# A minibinder against a thioredoxin domain-containing protein

A tryptophan sits immediately before the Cys-Ala-Pro-Cys motif of this thioredoxin domain-containing protein, offering a broad aromatic surface to a 77-residue minibinder. All structures here are predicted, and every verdict on binding is computed from their interfaces, not measured.

Target sequence: MARRLTAALALMGILLLAGCGNDYGVDQNGQAIASQRLDKQWVVINYWAEWCAPCRTEIPEFNALAEQLKGRNVGVFGVNFDQVQGEELKSASDKMGIRFTVLARDPAEIFDLPRSEGLPVTYIIDNQGKVREQLLGEQTAAGVMAKLEGLQAFK

Starting binder: GPGNYKLIIIAEGRNKENPSQVMLMGSKEMTSKNVREKFPAALADLKRRAEPLEPEYDIDFFVLRDGERLPLSAALQ

Backbone model:
């Protein structure tokens, strides 16, 4: 009886460590983020803050980018640099005009993102979880698409 | 408000090779109650963080006081 229970607990522990996807938390609306939206996928992560005027200027470009990438296995996500949460995060996201998913939990530790000196900053992460680009300053949808094409993200 | 406000020092970088590409660095937020004490150190820290970017960016400094852009000289007035 005790030996079988001990073996079952040990096996369950191994499965939990080996089989679980990453926990990306919730989006700006409090909805859980399915791990497959970021795990083993190309992702574009855009850091922003309410005080950041060039972030606001580029948000329409990232909205357009997210639309262009639908069905192409590349996710577009925002992260608030000041790490505001809950209703404050939703309000800030709405005021900025963001139409793509905002991660309430900063994924920097999961992806080992290099620090940025300023905002906005955009990371391109490949489907092996490797950071391929760190783009400081304003970006355009066309510019990010060109980076993704050059990295062969659509193969 | 007039007697209570929040203030951040901003370093604005404009990419020399692509001047439409702008980035910002911010100081820690200060308040009307602590700005006189904290402003010199906050500015010095921001200048130190911006210095490595100067070869690639033209850097300009200003403050945001309750969202209003003001010159550095206005921060303690």
């Amino acid at each position: 009886m005790a030996r079988r229970l001990t073996a079952a607990l040990a096996l369950m522990g191994i499965l939990l460590l080996a089989g679980c996807g990453n926990d990306y938390g919730v989006d700006q609306n409090g909805q859980a983020i399915a791990s497959q939206r970021l795990d083993k996928q190309w992702v574009v992560i855009n850091y922003w803050a309410e005080w950041c005027a060039p972030c606001r200027t580029e948000i329409p470009e990232f909205n357009a980018l997210a639309e262009q990438l639908k069905g192409r296995n590349v996710g577009v996500f925002g992260v608030n640099f000041d790490q505001v949460q809950g209703e404050e995060l939703k309000s800030a996201s709405d005021k900025m005009g963001i139409r793509f998913t905002v991660l309430a939990r900063d994924p920097a530790e999961i992806f080992d993102l290099p620090r940025s000196e300023g905002l906005p900053v955009t990371y391109i992460i490949d489907n092996q979880g490797k950071v391929r680009e760190q783009l400081l300053g304003e970006q355009t949808a066309a510019g990010v698409m060109a980076k993704l094409e050059g990295l062969q993200a659509f193969k | 408000g007039p007697g209570n406000y929040k203030l951040i020092i901003i370093a604005e970088g404009r990419n020399k090779e692509n001047p439409s590409q702008v980035m910002l660095m911010g100081s820690k937020e200060m308040t009307s109650k602590n700005v006189r004490e904290k402003f010199p150190a906050a500015l010095a820290d921001l200048k130190r963080r911006a210095e490595p970017l100067e070869p690639e960016y033209d850097i300009d400094f200003f403050v945001l006081r309750d969202g209003e852009r003001l010159p550095l000289s206005a921060a303690l007035q």

In the starting model, the binder's second strand runs across the site, making backbone hydrogen bonds from Val22 to target Glu138 and from Leu24 to target Leu119. Binder Ile8, Ile10, Leu24 and Leu64 surround that tryptophan, Trp51. Each round mutates the working design, meaning the best binder so far, and is judged against it.

## Round 1: p.Gly26Arg

With p.Gly26Arg, the modelled interaction gets much stronger. Glycine at this second-strand position only grazes target Trp51, whereas arginine packs against it. Its long, positively charged side chain plausibly suits both the aromatic ring and nearby target Asp82. Elsewhere, binder Val22 gains packing on target Glu138 and binder Leu53 leaves target Glu117. This variant becomes the working design.

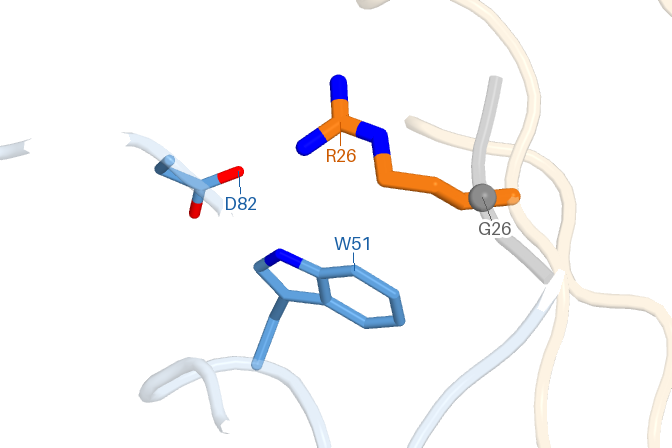
Binder p.Gly26Arg beside target Trp51 and Asp82, with the old side chain gray, the new one orange and target residues blue. Here and below, any dashes link polar atoms that lie close in one sampled model; some don't hold up in repeat predictions, and the text doesn't count them.

## Round 2: p.Arg26Tyr

The p.Arg26Tyr variant is predicted to bind far worse. The binder adopts a different pose, in which position 26 leaves target Trp51, lies against Gly137 and Glu138, and hydrogen-bonds to the backbone of Glu138 and Gln139. These contacts belong to a less favorable arrangement overall, so Arg26 stays.

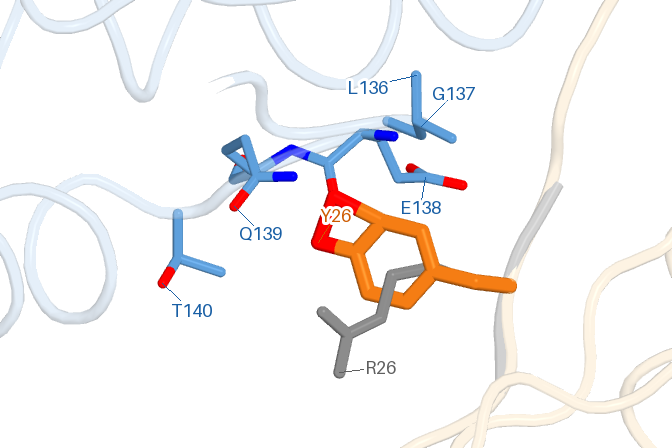
Binder p.Arg26Tyr with target Leu136 through Thr140, the old binder laid onto the new pose.

## Round 3: p.Arg26Val

The p.Arg26Val mutation comes out far behind in the prediction. Valine still touches target Trp51, and binder Leu64 joins it there, but binder Tyr57 loses its packing on target Leu136. Merely touching the tryptophan seems insufficient, and the mutation is dropped.

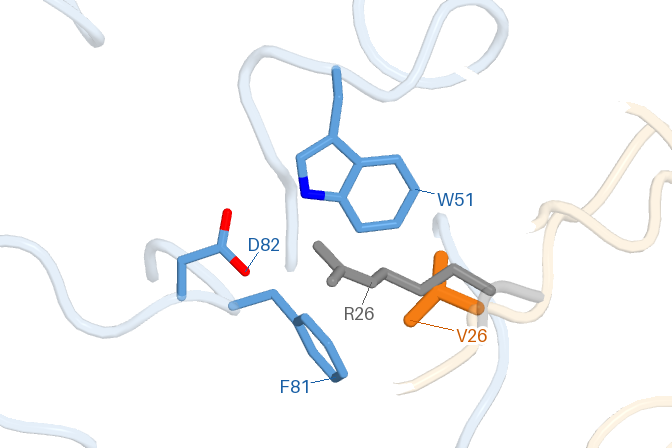
Binder p.Arg26Val near target Trp51, Phe81 and Asp82.

## Round 4: p.Arg26Ile

For p.Arg26Ile, the modelled interaction gets much weaker. Isoleucine reaches target Phe81 as well as Trp51, while binder Tyr57 again slips off target Leu136. Extra hydrophobic contact apparently cannot replace arginine's length and charge, so arginine is retained.

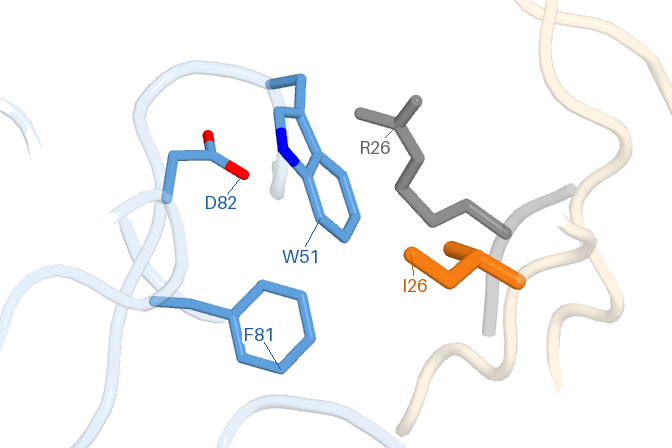
Binder p.Arg26Ile near target Trp51, Phe81 and Asp82.

## Round 5: p.Tyr57Phe

The prediction is about level after p.Tyr57Phe, in the binder's third strand. Removing the hydroxyl removes a hydrogen bond to the backbone of target Leu136, but the ring still packs against that leucine. The packing appears to matter more than the bond. The working design keeps Tyr57.

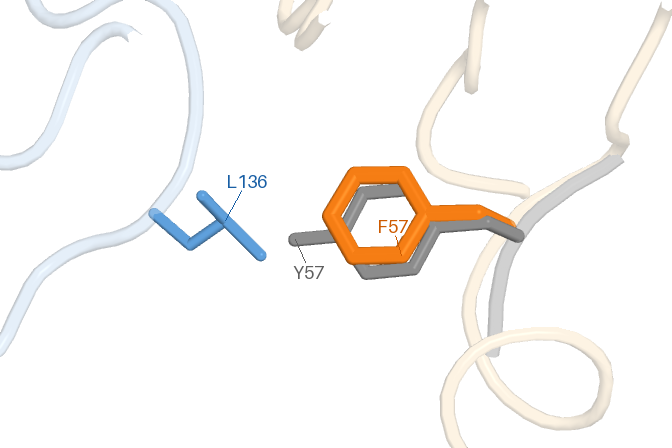
Binder p.Tyr57Phe beside target Leu136.

## Round 6: p.Tyr57His

With p.Tyr57His, the binder is predicted to bind worse. The smaller, more polar ring loses both the packing and the hydrogen bond at target Leu136. Binder Gln21 also leaves target Gly137, and Val22 loses its backbone bond and packing with target Glu138. Gains elsewhere, including a salt bridge from binder Arg26 to target Asp82, do not compensate. A larger, more hydrophobic ring may steady this side of the interface, and histidine is set aside.

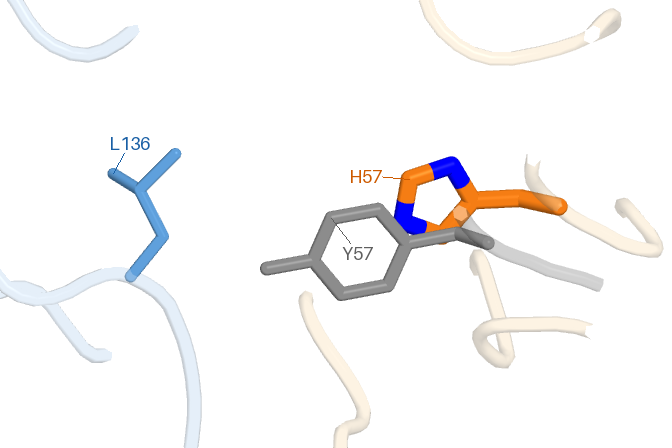
Binder p.Tyr57His beside target Leu136.

## Round 7: p.Arg26Glu

The charge reversal p.Arg26Glu comes out far behind in the prediction. Glutamate packs on target Trp51 and even hydrogen-bonds to it, but brings a negative charge close to target Asp82. Repulsion probably contributes, though the neutral replacements also fare badly. Arginine, which stays, is the only residue tried here that combines long reach with positive charge.

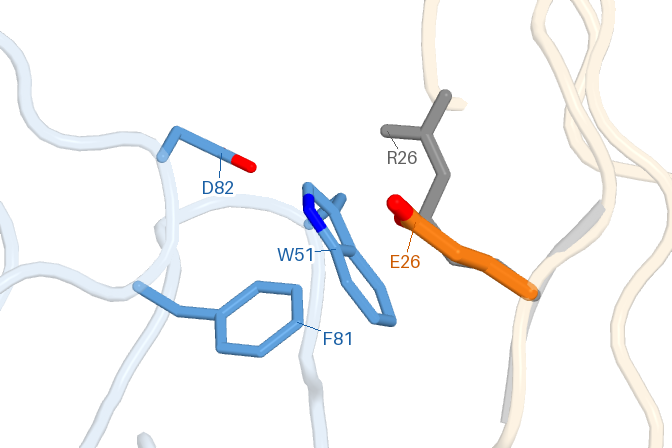
Binder p.Arg26Glu near target Trp51, Phe81 and Asp82.

## Round 8: p.Leu24Ile

Predicted binding is essentially unchanged by p.Leu24Ile. Both isomers at this second-strand position cover target Trp51, Cys52 and Pro54 and keep the backbone bond to Leu119. Moving the branch point seems to matter little, and Leu24 remains.

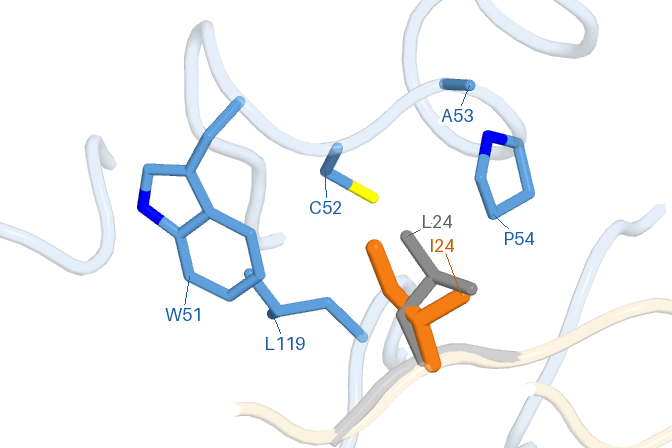
Binder p.Leu24Ile with target Trp51, Cys52, Ala53, Pro54 and Leu119.

## Round 9: p.Val22His

The p.Val22His variant comes out level in the prediction. Histidine keeps this strand position's contact with target Pro54 and its backbone pairing with Glu138, trading packing on Glu138 for another hydrogen bond. Binder Arg26 also forms a salt bridge with target Asp82. With no clear net gain, the mutation is not adopted.

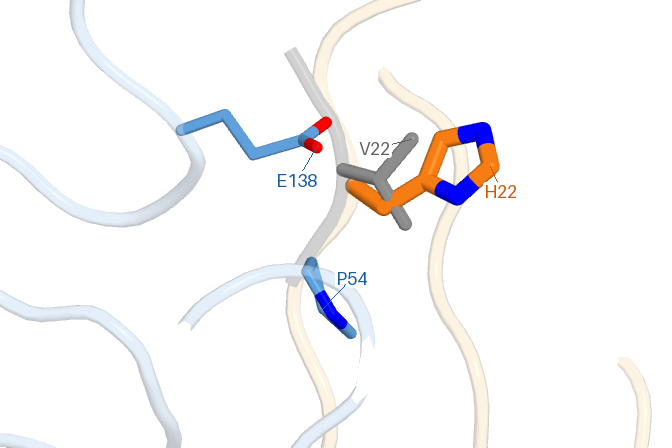
Binder p.Val22His with target Pro54 and Glu138.

## Round 10: p.Arg49Pro

The modelled interaction gets weaker with p.Arg49Pro, in the binder's helix. A salt bridge to target Glu117 gives way to simple packing, and proline may also strain the helix. Binder residues 21 to 23 lose packing along target Leu136 to Glu138, although Gln21 gains a hydrogen bond to the Leu136 backbone and Arg26 pairs with target Asp82. The working design keeps Arg49.

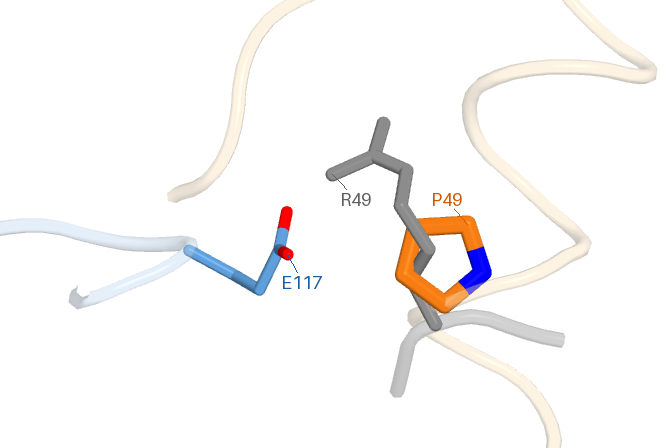
Binder p.Arg49Pro beside target Glu117.

## Round 11: p.Arg49Trp

The p.Arg49Trp binder is predicted to bind much worse. Tryptophan gives up the salt bridge to target Glu117 and finds no stable contact of its own, while binder Val22 loses packing on target Glu138. Both replacements at position 49 remove the positive charge, which suggests that the pairing is useful. Arg49 stays.

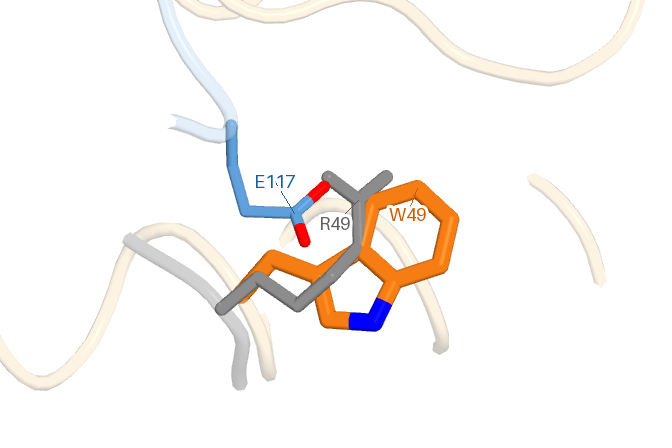
Binder p.Arg49Trp beside target Glu117.

## Round 12: p.Leu24Trp

With p.Leu24Trp, the modelled interaction gets stronger. Tryptophan preserves leucine's contacts with target Trp51, Cys52 and Pro54 and the backbone bond to Leu119, and it also reaches Ala53. The broad ring likely covers this largely nonpolar motif more fully. The mutation joins Arg26 in the working design.

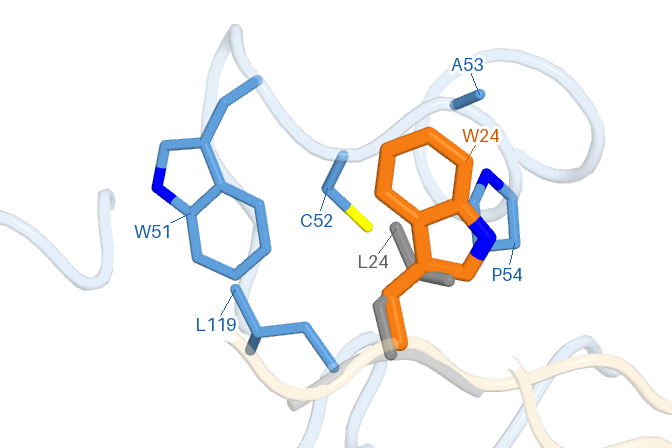
Binder p.Leu24Trp with target Trp51, Cys52, Ala53, Pro54 and Leu119.

## Round 13: p.Leu53Ala

Little changes in the prediction with p.Leu53Ala. This binder helix residue now lies against target Leu136, and alanine is too short to maintain the contact. The touch seems dispensable, perhaps because binder Met23 and Tyr57 also cover that leucine. Leu53 is left in place.

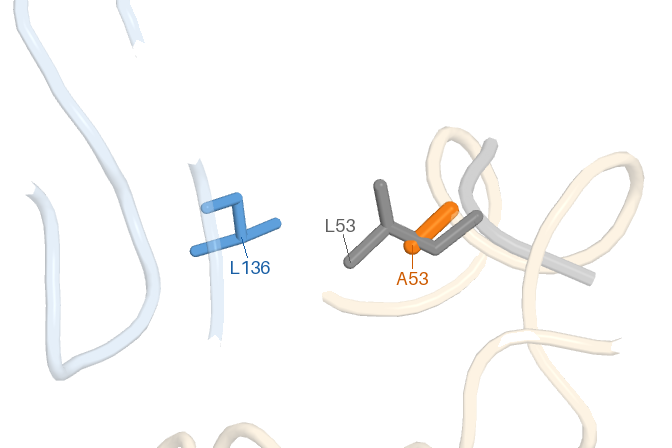
Binder p.Leu53Ala beside target Leu136.

## Round 14: p.Trp24Tyr

The p.Trp24Tyr variant is predicted to bind about as well as the working design. Tyrosine covers the same stretch, target Trp51 through Pro54, and keeps the Leu119 backbone bond, while binder Ile8 gains contact with Trp51. Both aromatics reach Ala53, unlike leucine and isoleucine, which supports coverage as the explanation. Trp24 is retained.

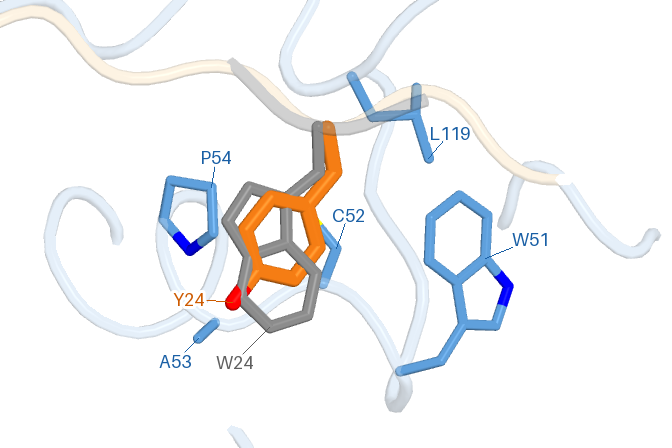
Binder p.Trp24Tyr with target Trp51, Cys52, Ala53, Pro54 and Leu119.

## Round 15: p.Met25Arg

In the prediction, p.Met25Arg falls far behind. Methionine in the second strand packs against target Glu117, so arginine might seem a natural partner, yet the variant cannot be placed reliably on the target. That leaves no dependable contacts to explain the loss. Met25 stays.

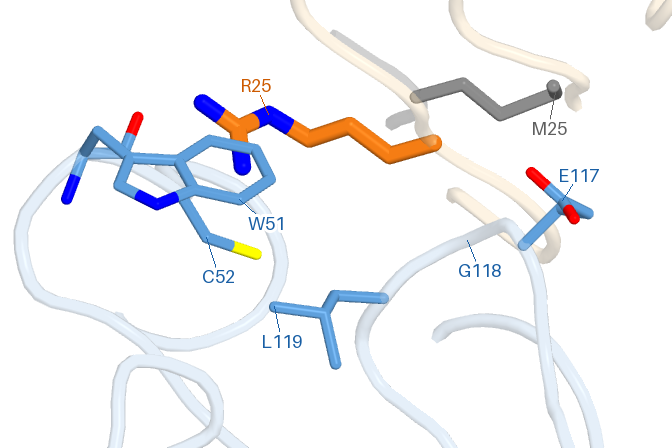
Binder p.Met25Arg laid onto the earlier design's pose, with target Trp51, Cys52, Glu117, Gly118 and Leu119.

## Round 16: p.Pro40Asp

The modelled interaction holds steady with p.Pro40Asp. Neither residue at this helix position makes a lasting contact with the target, so the new charge has no evident partner. It is not carried forward.

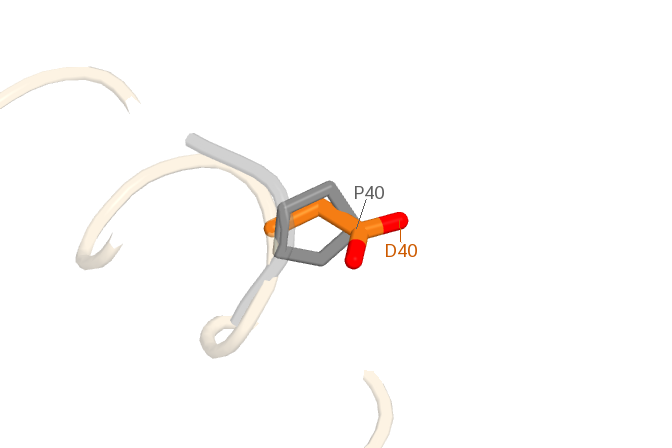
Binder p.Pro40Asp, with no target residue close enough to be drawn.

## Round 17: p.Gln21Val

After p.Gln21Val, predicted binding is much the same. Glutamine and valine both rest against target Gly137 from this binder loop, suggesting that the contact does not need an amide. Gln21 remains.

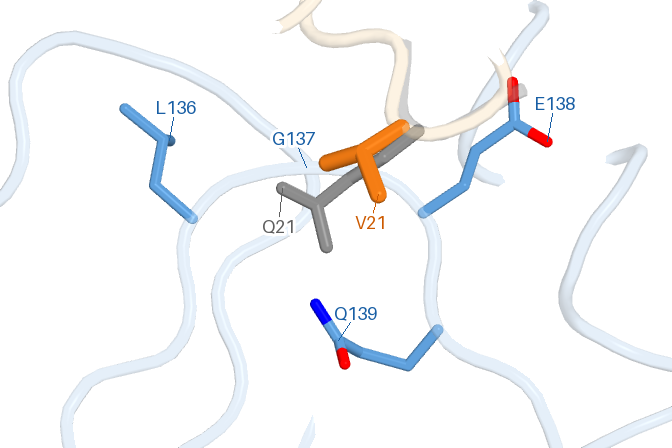
Binder p.Gln21Val with target Leu136 through Gln139.

## Round 18: p.Tyr57Phe

Tried now alongside Trp24, p.Tyr57Phe again comes out level in the prediction. The ring stays on target Leu136, and the lost backbone hydrogen bond has no clear cost. The working design keeps tyrosine.

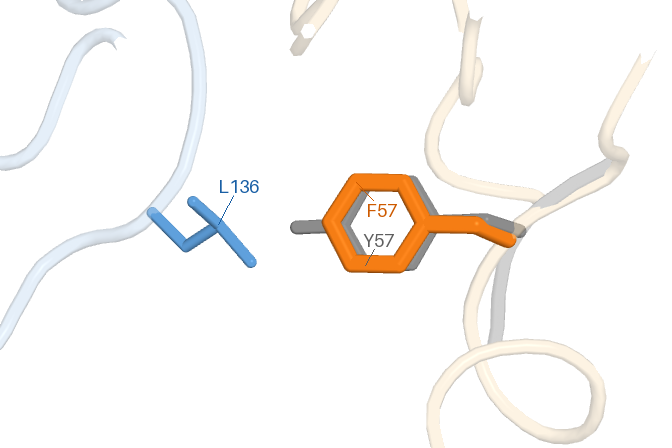
Binder p.Tyr57Phe beside target Leu136.

## The resulting design: p.Leu24Trp + p.Gly26Arg

The best design overall carries p.Leu24Trp + p.Gly26Arg. It is predicted to bind far better than the starting binder, and its interface is modelled with confidence.

Final binder: GPGNYKLIIIAEGRNKENPSQVMWMRSKEMTSKNVREKFPAALADLKRRAEPLEPEYDIDFFVLRDGERLPLSAALQ

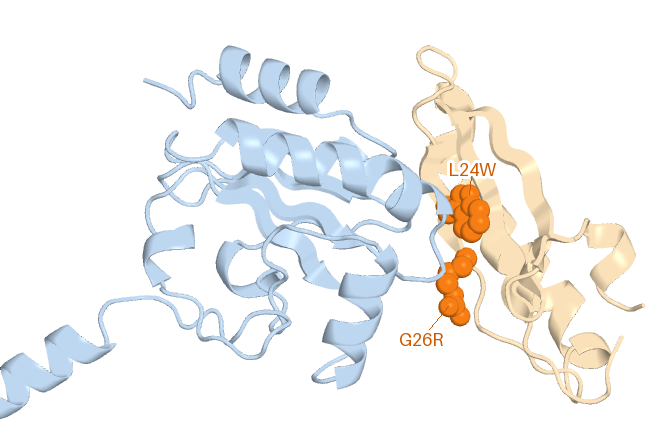
The whole final complex, with the target pale blue, the binder pale orange and the side chains that differ from the start as orange spheres.

## What this target wants from a binder

The predictions favor a strand anchored by backbone hydrogen bonds from binder positions 22 and 24 to target Glu138 and Leu119. Position 24 does best with a large aromatic, tryptophan or tyrosine, spanning target Trp51 through Pro54. Position 26 favors arginine against Trp51 and near Asp82, although a direct salt bridge appears only in some variants.

Around that core, the models favor tyrosine or phenylalanine at binder position 57 against target Leu136, and methionine at 25 against target Glu117. Arg49 also looks worth keeping, with the caveat that its salt bridge to Glu117 is seen before Trp24 is introduced and is not among the final design's contacts. Binder positions 21, 22, 40 and 53 each tolerate the one substitution tried.

The predictions argue against glycine, tyrosine, valine, isoleucine or glutamate at 26, histidine at 57, proline or tryptophan at 49, and arginine at 25. An added hydrogen bond or a nearby opposite charge does not by itself assure a better modelled interaction.